The target was a cyclophilin-like domain-containing protein from Sphingomonadaceae.

Target sequence, possibly one domain of the protein: MMTVEIVSGSRSWTVQMNDGPAARDFLAQLPLTLILKDYGGNEKIADLPHPLTRESAPEAVTPQAGDVAFYAPWGNLAIFYRDGHHSPGLIRLGQLRGDAAKFAGTEPLSVTIRRAERSE

Starting nanobody, numbered sequentially along the chain: QVQLQESGGGLVQAGGSLRLTCALSERITSRIAMGWFRQPPGKEREFVASLVWNSGWTHYTDSVKGRFTISRDNAENTLYLQMNSLKTEDTAVYYCAANARYLLEDPELYDYWGQGTQVTVSS

A model of the two together, with the target as the first chain:
Amino acid sequence: MMTVEIVSGSRSWTVQMNDGPAARDFLAQLPLTLILKDYGGNEKIADLPHPLTRESAPEAVTPQAGDVAFYAPWGNLAIFYRDGHHSPGLIRLGQLRGDAAKFAGTEPLSVTIRRAERSE
Amino acid sequence: QVQLQESGGGLVQAGGSLRLTCALSERITSRIAMGWFRQPPGKEREFVASLVWNSGWTHYTDSVKGRFTISRDNAENTLYLQMNSLKTEDTAVYYCAANARYLLEDPELYDYWGQGTQVTVSS
């Protein structure tokens, strides 16, 4: 499985990506610079520049803390730091390693998202 | 804050059609999800259909797929539910509802509601 790094200043997080078609589409858009904004007290969101495929995706997902997902109806990345509601059109992309609570708070978070470094 | 007003309900024979209209008090300038819910006699309010206003993305409960169509008209600031091939089981009070973002099926998660319009389907 591939990993992705999210960096904000001296802080970083690692995402364990799943092997689905949408996750592969997401990886193809990296690197990205985004401003993650709080929504609903349970997630941080930012629009992606391009939509991800819905190939093989379930119709809906009930997100859990640590989920990194794409919400197809709005075209946004969503990083859950608390459990969310059953959501038609939500597609899981991967899971944060470690404590998702570090994304909590009302302040926007400026991040760079990139694939993990490789020798080639 | 958006205010919602339904109209278009009535009495119709099985197999017939009705179009429900939900007028919104404000022009939509942000991303919002809207839905139609119904409350059959003696039952709890249940999800019918939802729509993301800006993208036009739709979601339907299984029992209405192929028979009902949710749509909107930006110019008229109006949400519609076209109800075809009506069955007696479709008899209910129909409600228009709105929330800030997601195509949610749970009525408790919608912030704004209309007053409801009665649809009665006779055999």

Every structure and binding outcome here came from computation, and nothing was measured.

## Step 1: positions 31, 52 and 102

We began with p.Arg31Tyr + p.Val52Ile + p.Tyr102Met, which was predicted to bind more weakly than the starting nanobody. Consider what those residues had been doing. Arg31, in CDR1, formed a salt bridge with target Asp47 and lay against target Trp74. Val52, in CDR2, touched target Pro73 and Trp74. Tyr102, in CDR3, hydrogen-bonded to target Glu43 and rested on target Tyr71.

The variant could not be placed reliably, so no substitution could be singled out. The starting design remained the current lead.

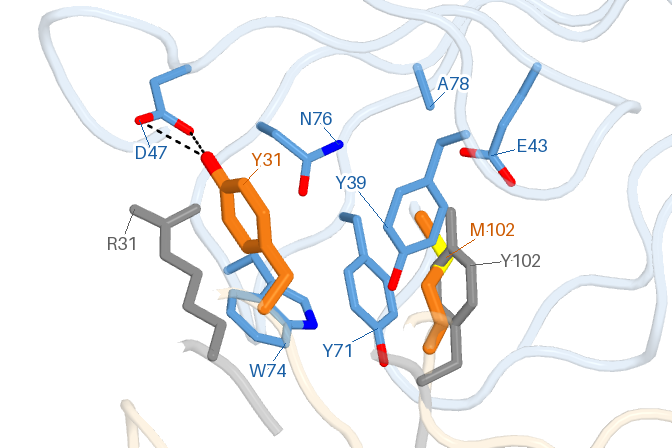
The p.Arg31Tyr and p.Tyr102Met sites near target Glu43, Asp47, Tyr71 and Trp74, with old side chains in gray, new ones in orange and target residues in blue. These views use one predicted model apiece and draw its polar contacts as dashes; only those that persist from model to model count as bonds in the text.

## Step 2: phenylalanine at 104

Next came p.Leu104Phe, which scored level with the current lead. In CDR3, Leu104 had only grazed the target loop at His85, His86 and Ser87, whereas phenylalanine settled against His85. A ring is a natural partner for histidine, but the contact brought no clear gain here, and leucine stayed.

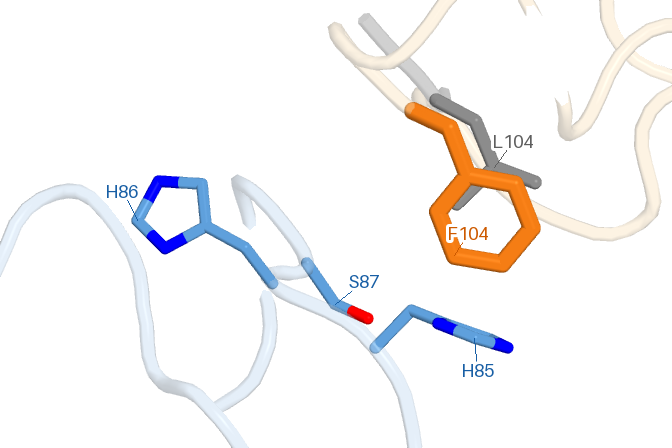
The p.Leu104Phe substitution beside target His85, His86 and Ser87.

## Step 3: asparagine at 104

At the same position, p.Leu104Asn was computed to be unfavorable. The leucine's light contact with the target's histidine loop gave way to an uncertain binding pose. Perhaps even that light contact benefited from a sizable nonpolar group, which a small amide could not supply. We kept the current lead.

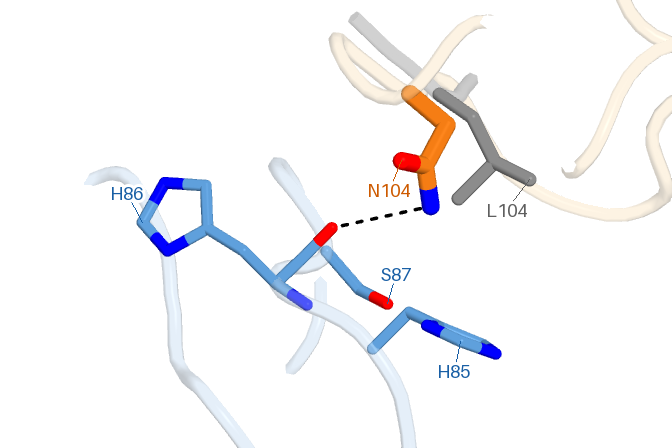
The p.Leu104Asn substitution with target His85, His86 and Ser87.

## Step 4: position 55

With p.Ser55Arg, the nanobody was predicted to bind far worse. Ser55, in CDR2, had hydrogen-bonded to the backbone of target Pro73. A short hydroxyl suits such a close approach, and a long, charged arginine may not have fitted, although the variant gave no trustworthy pose to confirm this. Serine was retained.

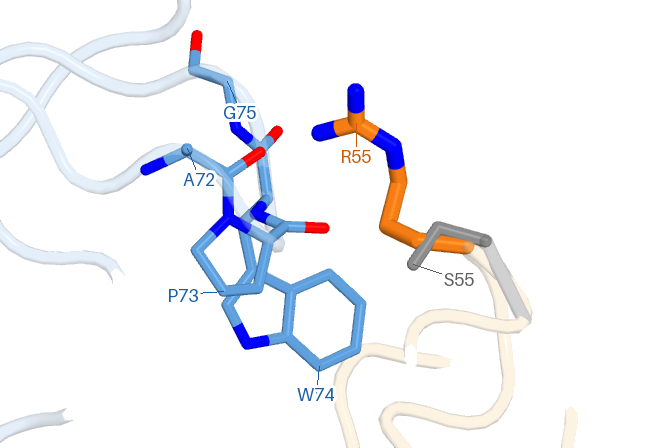
The p.Ser55Arg variant laid onto the earlier design's pose, near target Ala72, Pro73, Trp74 and Gly75.

## Step 5: positions 57 and 100

The pair p.Trp57Phe + p.Ala100Asp left predicted binding essentially unchanged. Trp57, in CDR2, had covered target Arg54, Ala72, Pro73 and Gly89, and phenylalanine kept all but Ala72. In CDR3, Ala100 had brushed target Tyr39 and Trp74, while aspartate brushed only Tyr39.

Elsewhere, the binder's His59 gained packing against target Glu59, and its Tyr102 a hydrogen bond to target Asn76. The smaller ring seemed adequate, but the pair was not adopted.

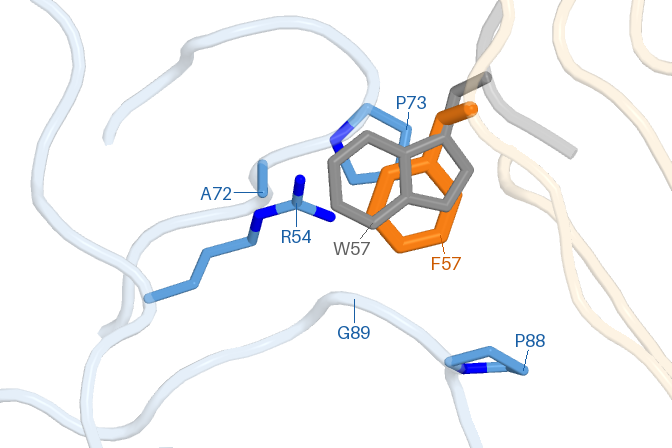
The p.Trp57Phe substitution against target Arg54, Ala72, Pro73, Pro88 and Gly89.

## Step 6: positions 57, 100 and 103

The combination p.Trp57Val + p.Ala100Asp + p.Leu103Tyr scored far below the current lead and was dropped. No dependable pose emerged. Asp100 had just been tolerated, so suspicion fell on the other substitutions. Valine may have been too small to cover the surface around target Pro73. Alternatively, tyrosine may have crowded CDR3 position 103, whose backbone had hydrogen-bonded to target Tyr71.

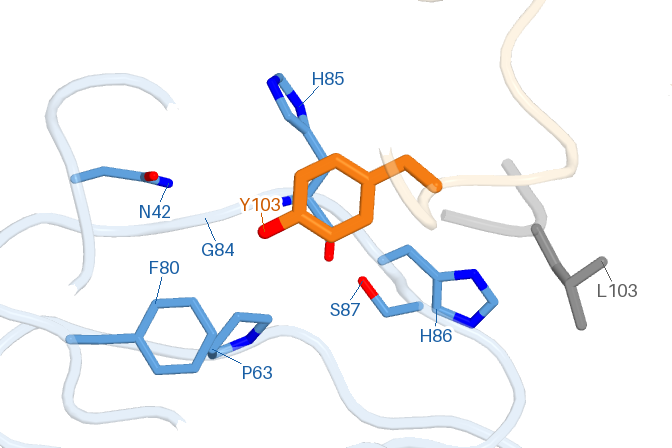
The p.Leu103Tyr site, with the variant laid onto the earlier design's pose, near target Phe80, His85, His86 and Ser87.

## Step 7: positions 100 and 103

We then saw p.Ala100Asp + p.Leu103Met, which was predicted to bind more tightly and became the current lead. Locally, little changed. Asp100 skimmed target Tyr39 and Trp74 as alanine had, and Met103 preserved the backbone hydrogen bond to target Tyr71.

The differences lay elsewhere. The binder's Arg31 gained a backbone hydrogen bond with target Trp74, and its His59 packed against target Glu59. Less helpfully, binder Asp62 came near that same negative glutamate, and binder Arg101 lost its packing against target Tyr39. A flexible methionine may have let the loops settle differently, but neither substitution was tested alone.

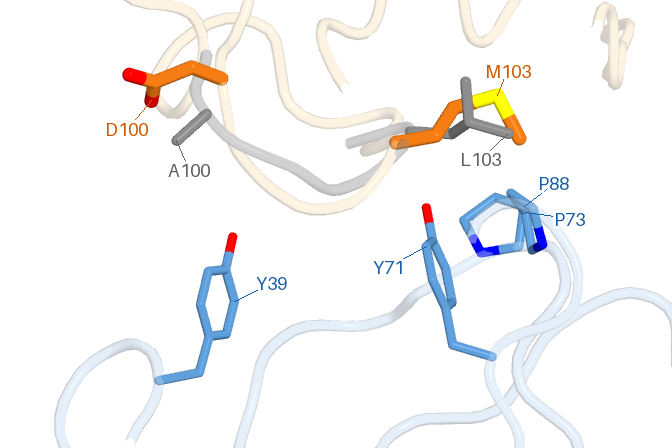
The p.Ala100Asp and p.Leu103Met substitutions with target Tyr39, Tyr71, Pro73 and Pro88.

## Step 8: positions 31, 100 and 102

By the score, p.Arg31Lys + p.Asp100Ile + p.Tyr102Trp was far inferior to the current lead, which stayed. There, the binder's Tyr102 sat among target Tyr39, Glu43, Tyr71 and Trp74, hydrogen-bonding to Glu43 and Asn76. Tryptophan is bulkier and lacks the hydroxyl, so it plausibly disturbed this site. Lysine preserved the charge at 31, and isoleucine replaced a residue with little contact, but without a reliable pose neither could be cleared.

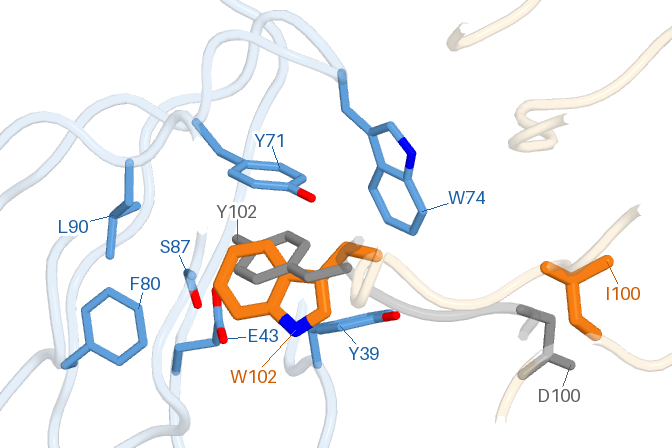
The p.Asp100Ile and p.Tyr102Trp substitutions near target Tyr39, Glu43, Tyr71 and Trp74.

## Step 9: positions 31 and 102

For p.Arg31Met + p.Tyr102Phe, predicted binding was also much weaker, and the pose was again unresolved. Methionine removed the charge that had paired with target Asp47. Phenylalanine kept the ring but lost the hydroxyl suited to target Glu43 and Asn76. Either loss could have mattered, and both original residues were kept.

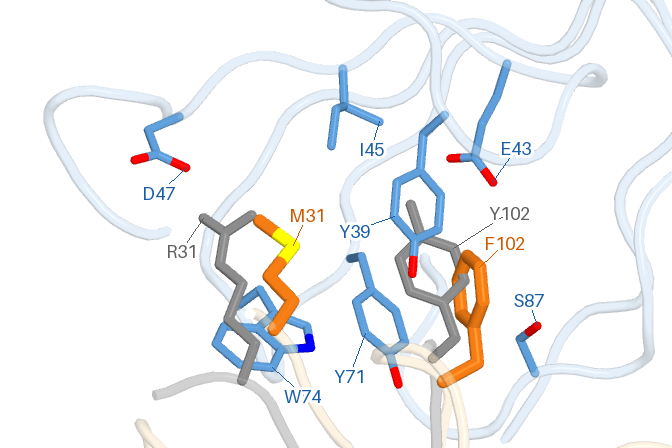
The p.Arg31Met and p.Tyr102Phe substitutions with target Glu43, Asp47, Tyr71 and Trp74.

## Step 10: position 101

On its own, p.Arg101Asn was computed to be neutral. This CDR3 arginine had been only loosely in touch with target Tyr39 and Trp74, while asparagine both lay against Tyr39 and hydrogen-bonded to it. The positive charge thus appeared dispensable, but the new bond bought nothing clear, and the current lead stood.

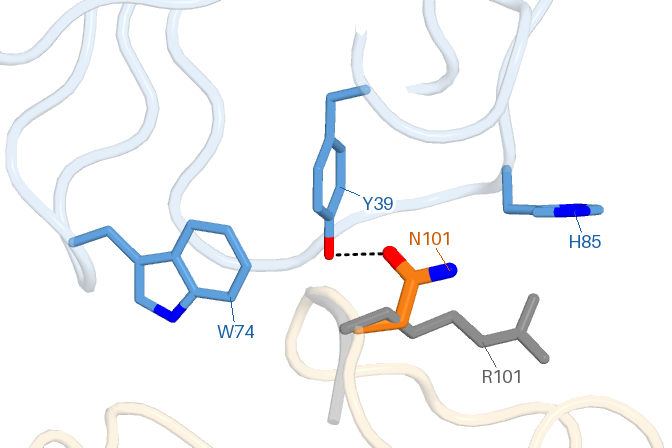
The p.Arg101Asn substitution beside target Tyr39, Trp74 and His85.

## Step 11: positions 55, 99 and 104

The variant p.Ser55Gly + p.Asn99Glu + p.Leu104Gly was predicted to bind much worse and was set aside. Gly55 lost the hydrogen bond to target Pro73, CDR3 position 99 made no stable contact before or after, and Gly104 only skirted target His85, His86 and Pro88.

The binder gained contacts with target Tyr39 through Asp100 and Arg101, and with Pro88 through Met103. However, its Arg31 lost the backbone bond with target Trp74, and its Glu105 left target Pro88. The glycines may have both removed useful side chains and loosened the loops.

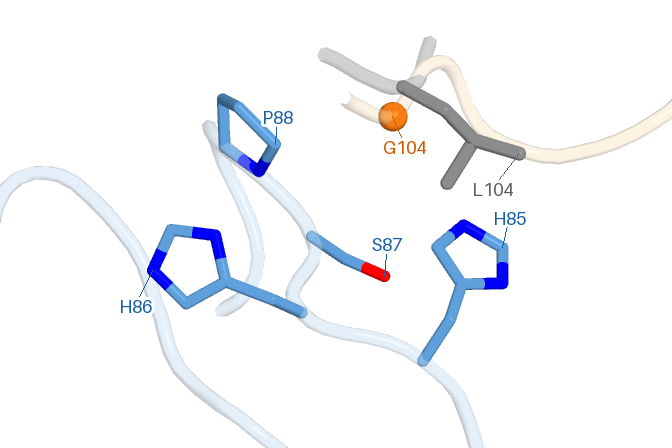
The p.Leu104Gly substitution near target His85, His86, Ser87 and Pro88.

## Step 12: positions 100, 103 and 104

Then p.Asp100Ala + p.Met103Leu + p.Leu104Val scored well below the current lead, which was retained. Ala100 lost its faint contacts, Leu103 kept the bond to target Tyr71 and reached Pro88, and Val104 just touched target His85 and His86. Binder Arg101 replaced Tyr102 against target Tyr39, and binder His59 lost its packing with target Glu59.

Notice that this undid step 7, which probably explained part of the drop. The shorter valine may have added to it.

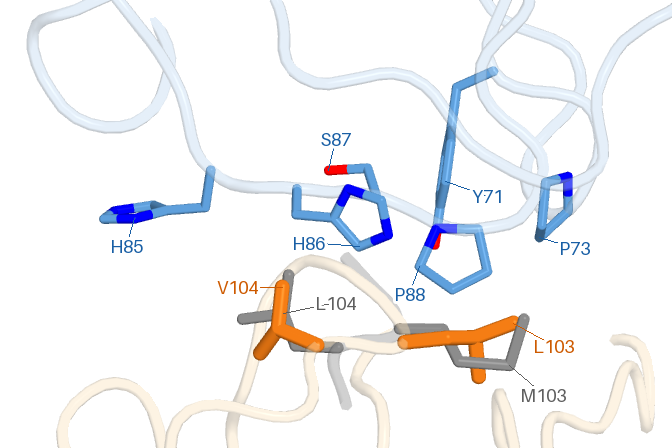
The p.Met103Leu and p.Leu104Val substitutions with target Tyr71, His85, His86 and Pro88.

## Step 13: position 52

The substitution p.Val52Leu was inferior by the score. In the current lead, Val52 touched only target Pro73, and leucine extended to Trp74 as well. Binder Asp100 gained a backbone hydrogen bond with target Tyr39, but binder Arg31 lost its own with Trp74. The extra bulk may have nudged the neighboring loop out of position, so more contact did not mean a better fit. Valine stayed.

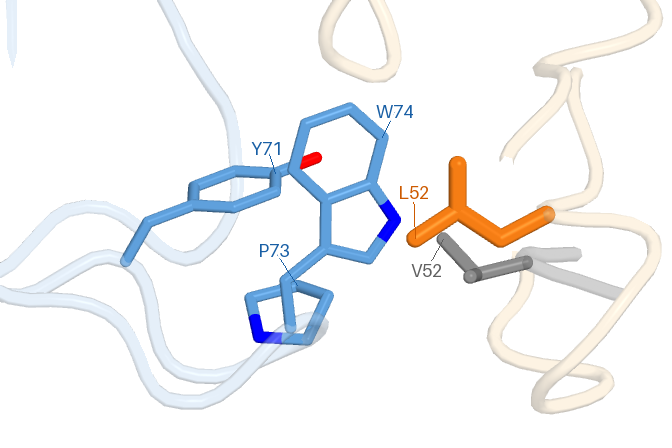
The p.Val52Leu substitution against target Tyr71, Pro73 and Trp74.

## Step 14: positions 57, 101 and 105

Together, p.Trp57Phe + p.Arg101Asp + p.Glu105Ile were predicted to bind better, and all were carried forward. Phe57 kept target Arg54, Pro73 and Gly89 and added Pro88. Asp101 turned a marginal contact with target Tyr39 into packing and a hydrogen bond. In CDR3, Glu105 had touched target Pro88, and isoleucine also reached His86. Binder Met103 joined them at Pro88.

Nonpolar side chains suit a proline ring, so this cluster was a plausible source of the gain. Similar changes at 57 and 101 had been neutral earlier, hinting at Ile105 without isolating it.

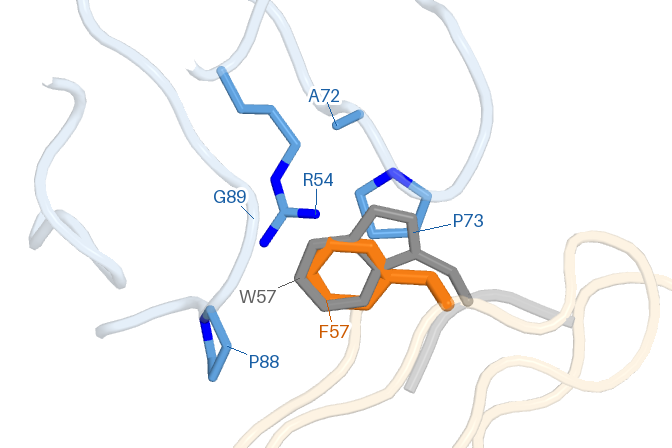
The p.Trp57Phe substitution with target Arg54, Pro73, Pro88 and Gly89.

## Step 15: position 31

With p.Arg31Asn, we saw no appreciable change in predicted binding, and arginine stayed. Asparagine gave up the salt bridge to target Asp47 but kept the packing and backbone hydrogen bond with target Trp74. The salt bridge therefore seemed expendable in this background. That pointed toward Tyr102 as the costlier loss in steps 1, 8 and 9, although it was never changed alone.

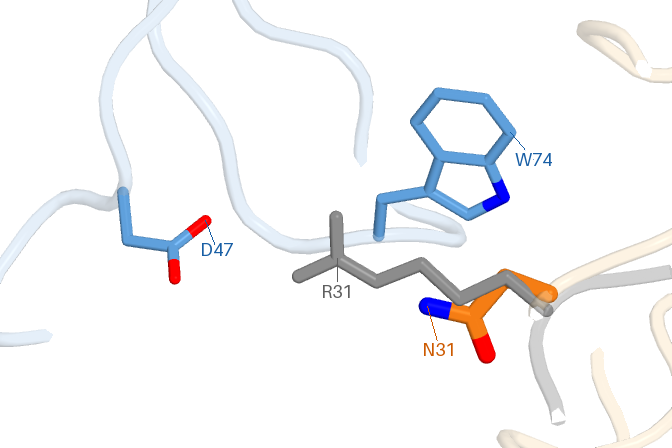
The p.Arg31Asn substitution beside target Asp47 and Trp74.

## Step 16: position 109

Further along CDR3, p.Leu109Gln was predicted to bind more weakly and was not kept. Both side chains lay against target His85, so the contacts did not explain the result. Possibly the nonpolar leucine covered the ring better or helped support its own loop.

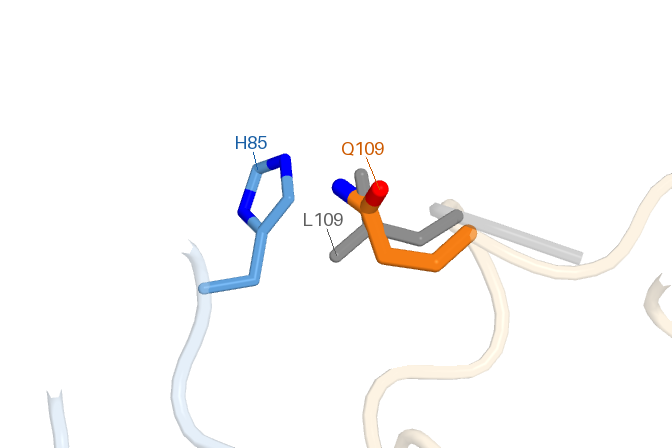
The p.Leu109Gln substitution against target His85.

## Step 17: position 104

Here p.Leu104Phe returned, scored above the current lead and took its place. As in step 2, a glancing contact with target His85, His86 and Ser87 became firm packing against His85. The same local change had been neutral then, so the surroundings presumably mattered. The remodelled CDR3, with Met103 and Ile105 on either side, may have presented the ring better.

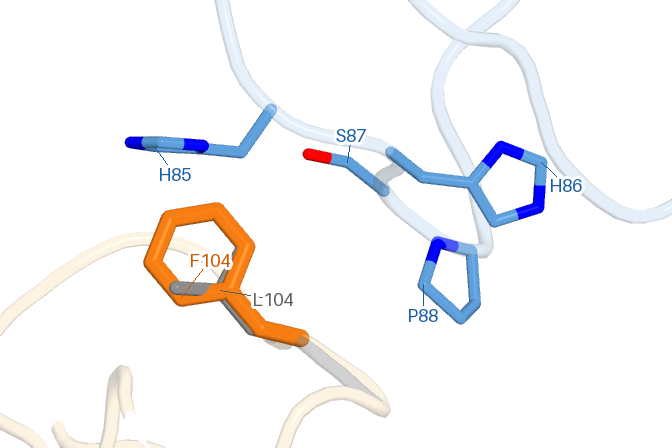
The p.Leu104Phe substitution with target His85, His86, Ser87 and Pro88.

## What the predictions favored

The best design carried p.Trp57Phe + p.Ala100Asp + p.Arg101Asp + p.Leu103Met + p.Leu104Phe + p.Glu105Ile. It was predicted to bind far better than the start, with a confidently modelled interface.

Final sequence: QVQLQESGGGLVQAGGSLRLTCALSERITSRIAMGWFRQPPGKEREFVASLVWNSGFTHYTDSVKGRFTISRDNAENTLYLQMNSLKTEDTAVYYCAANDDYMFIDPELYDYWGQGTQVTVSS

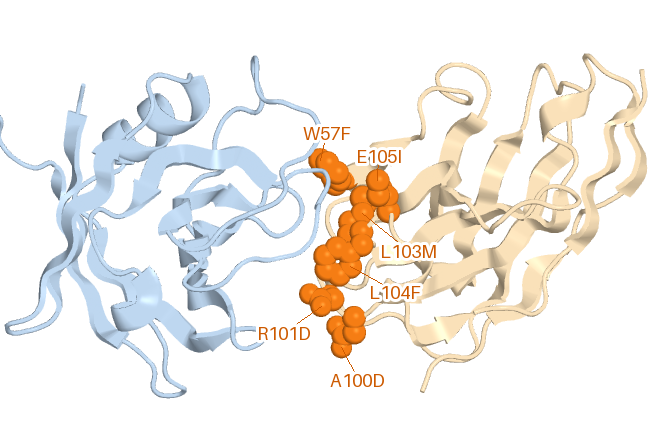
The whole final complex, with the target in pale blue, the binder in pale orange and the side chains that differ from the start as orange spheres.

Around target Pro73 and Trp74, the predictions favored a close fit, with a compact valine at binder position 52, a small hydrogen-bonding serine at 55 and an aromatic ring at 57. Position 31 accepted arginine or asparagine, both of which held Trp74. Binder Tyr102 appeared central, with its ring against target Tyr71 and Trp74 and hydrogen bonds to Glu43 and Asn76. Beside it, a short polar residue at 101 could engage target Tyr39, while Asp100 was favored together with Met103.

Along the target loop from His85 to Pro88, the predictions favored nonpolar cover from binder Met103, Phe104, Ile105 and Leu109. The framework's Lys65 also formed a salt bridge with target Glu59, though it was never tested.

The clearest things to avoid were leucine at 52, arginine at 55 and polar amides at 104 or 109. Combinations that replaced Tyr102, put valine at 57 or shrank residue 104 were also disfavored, though there the blame could not be pinned on one substitution.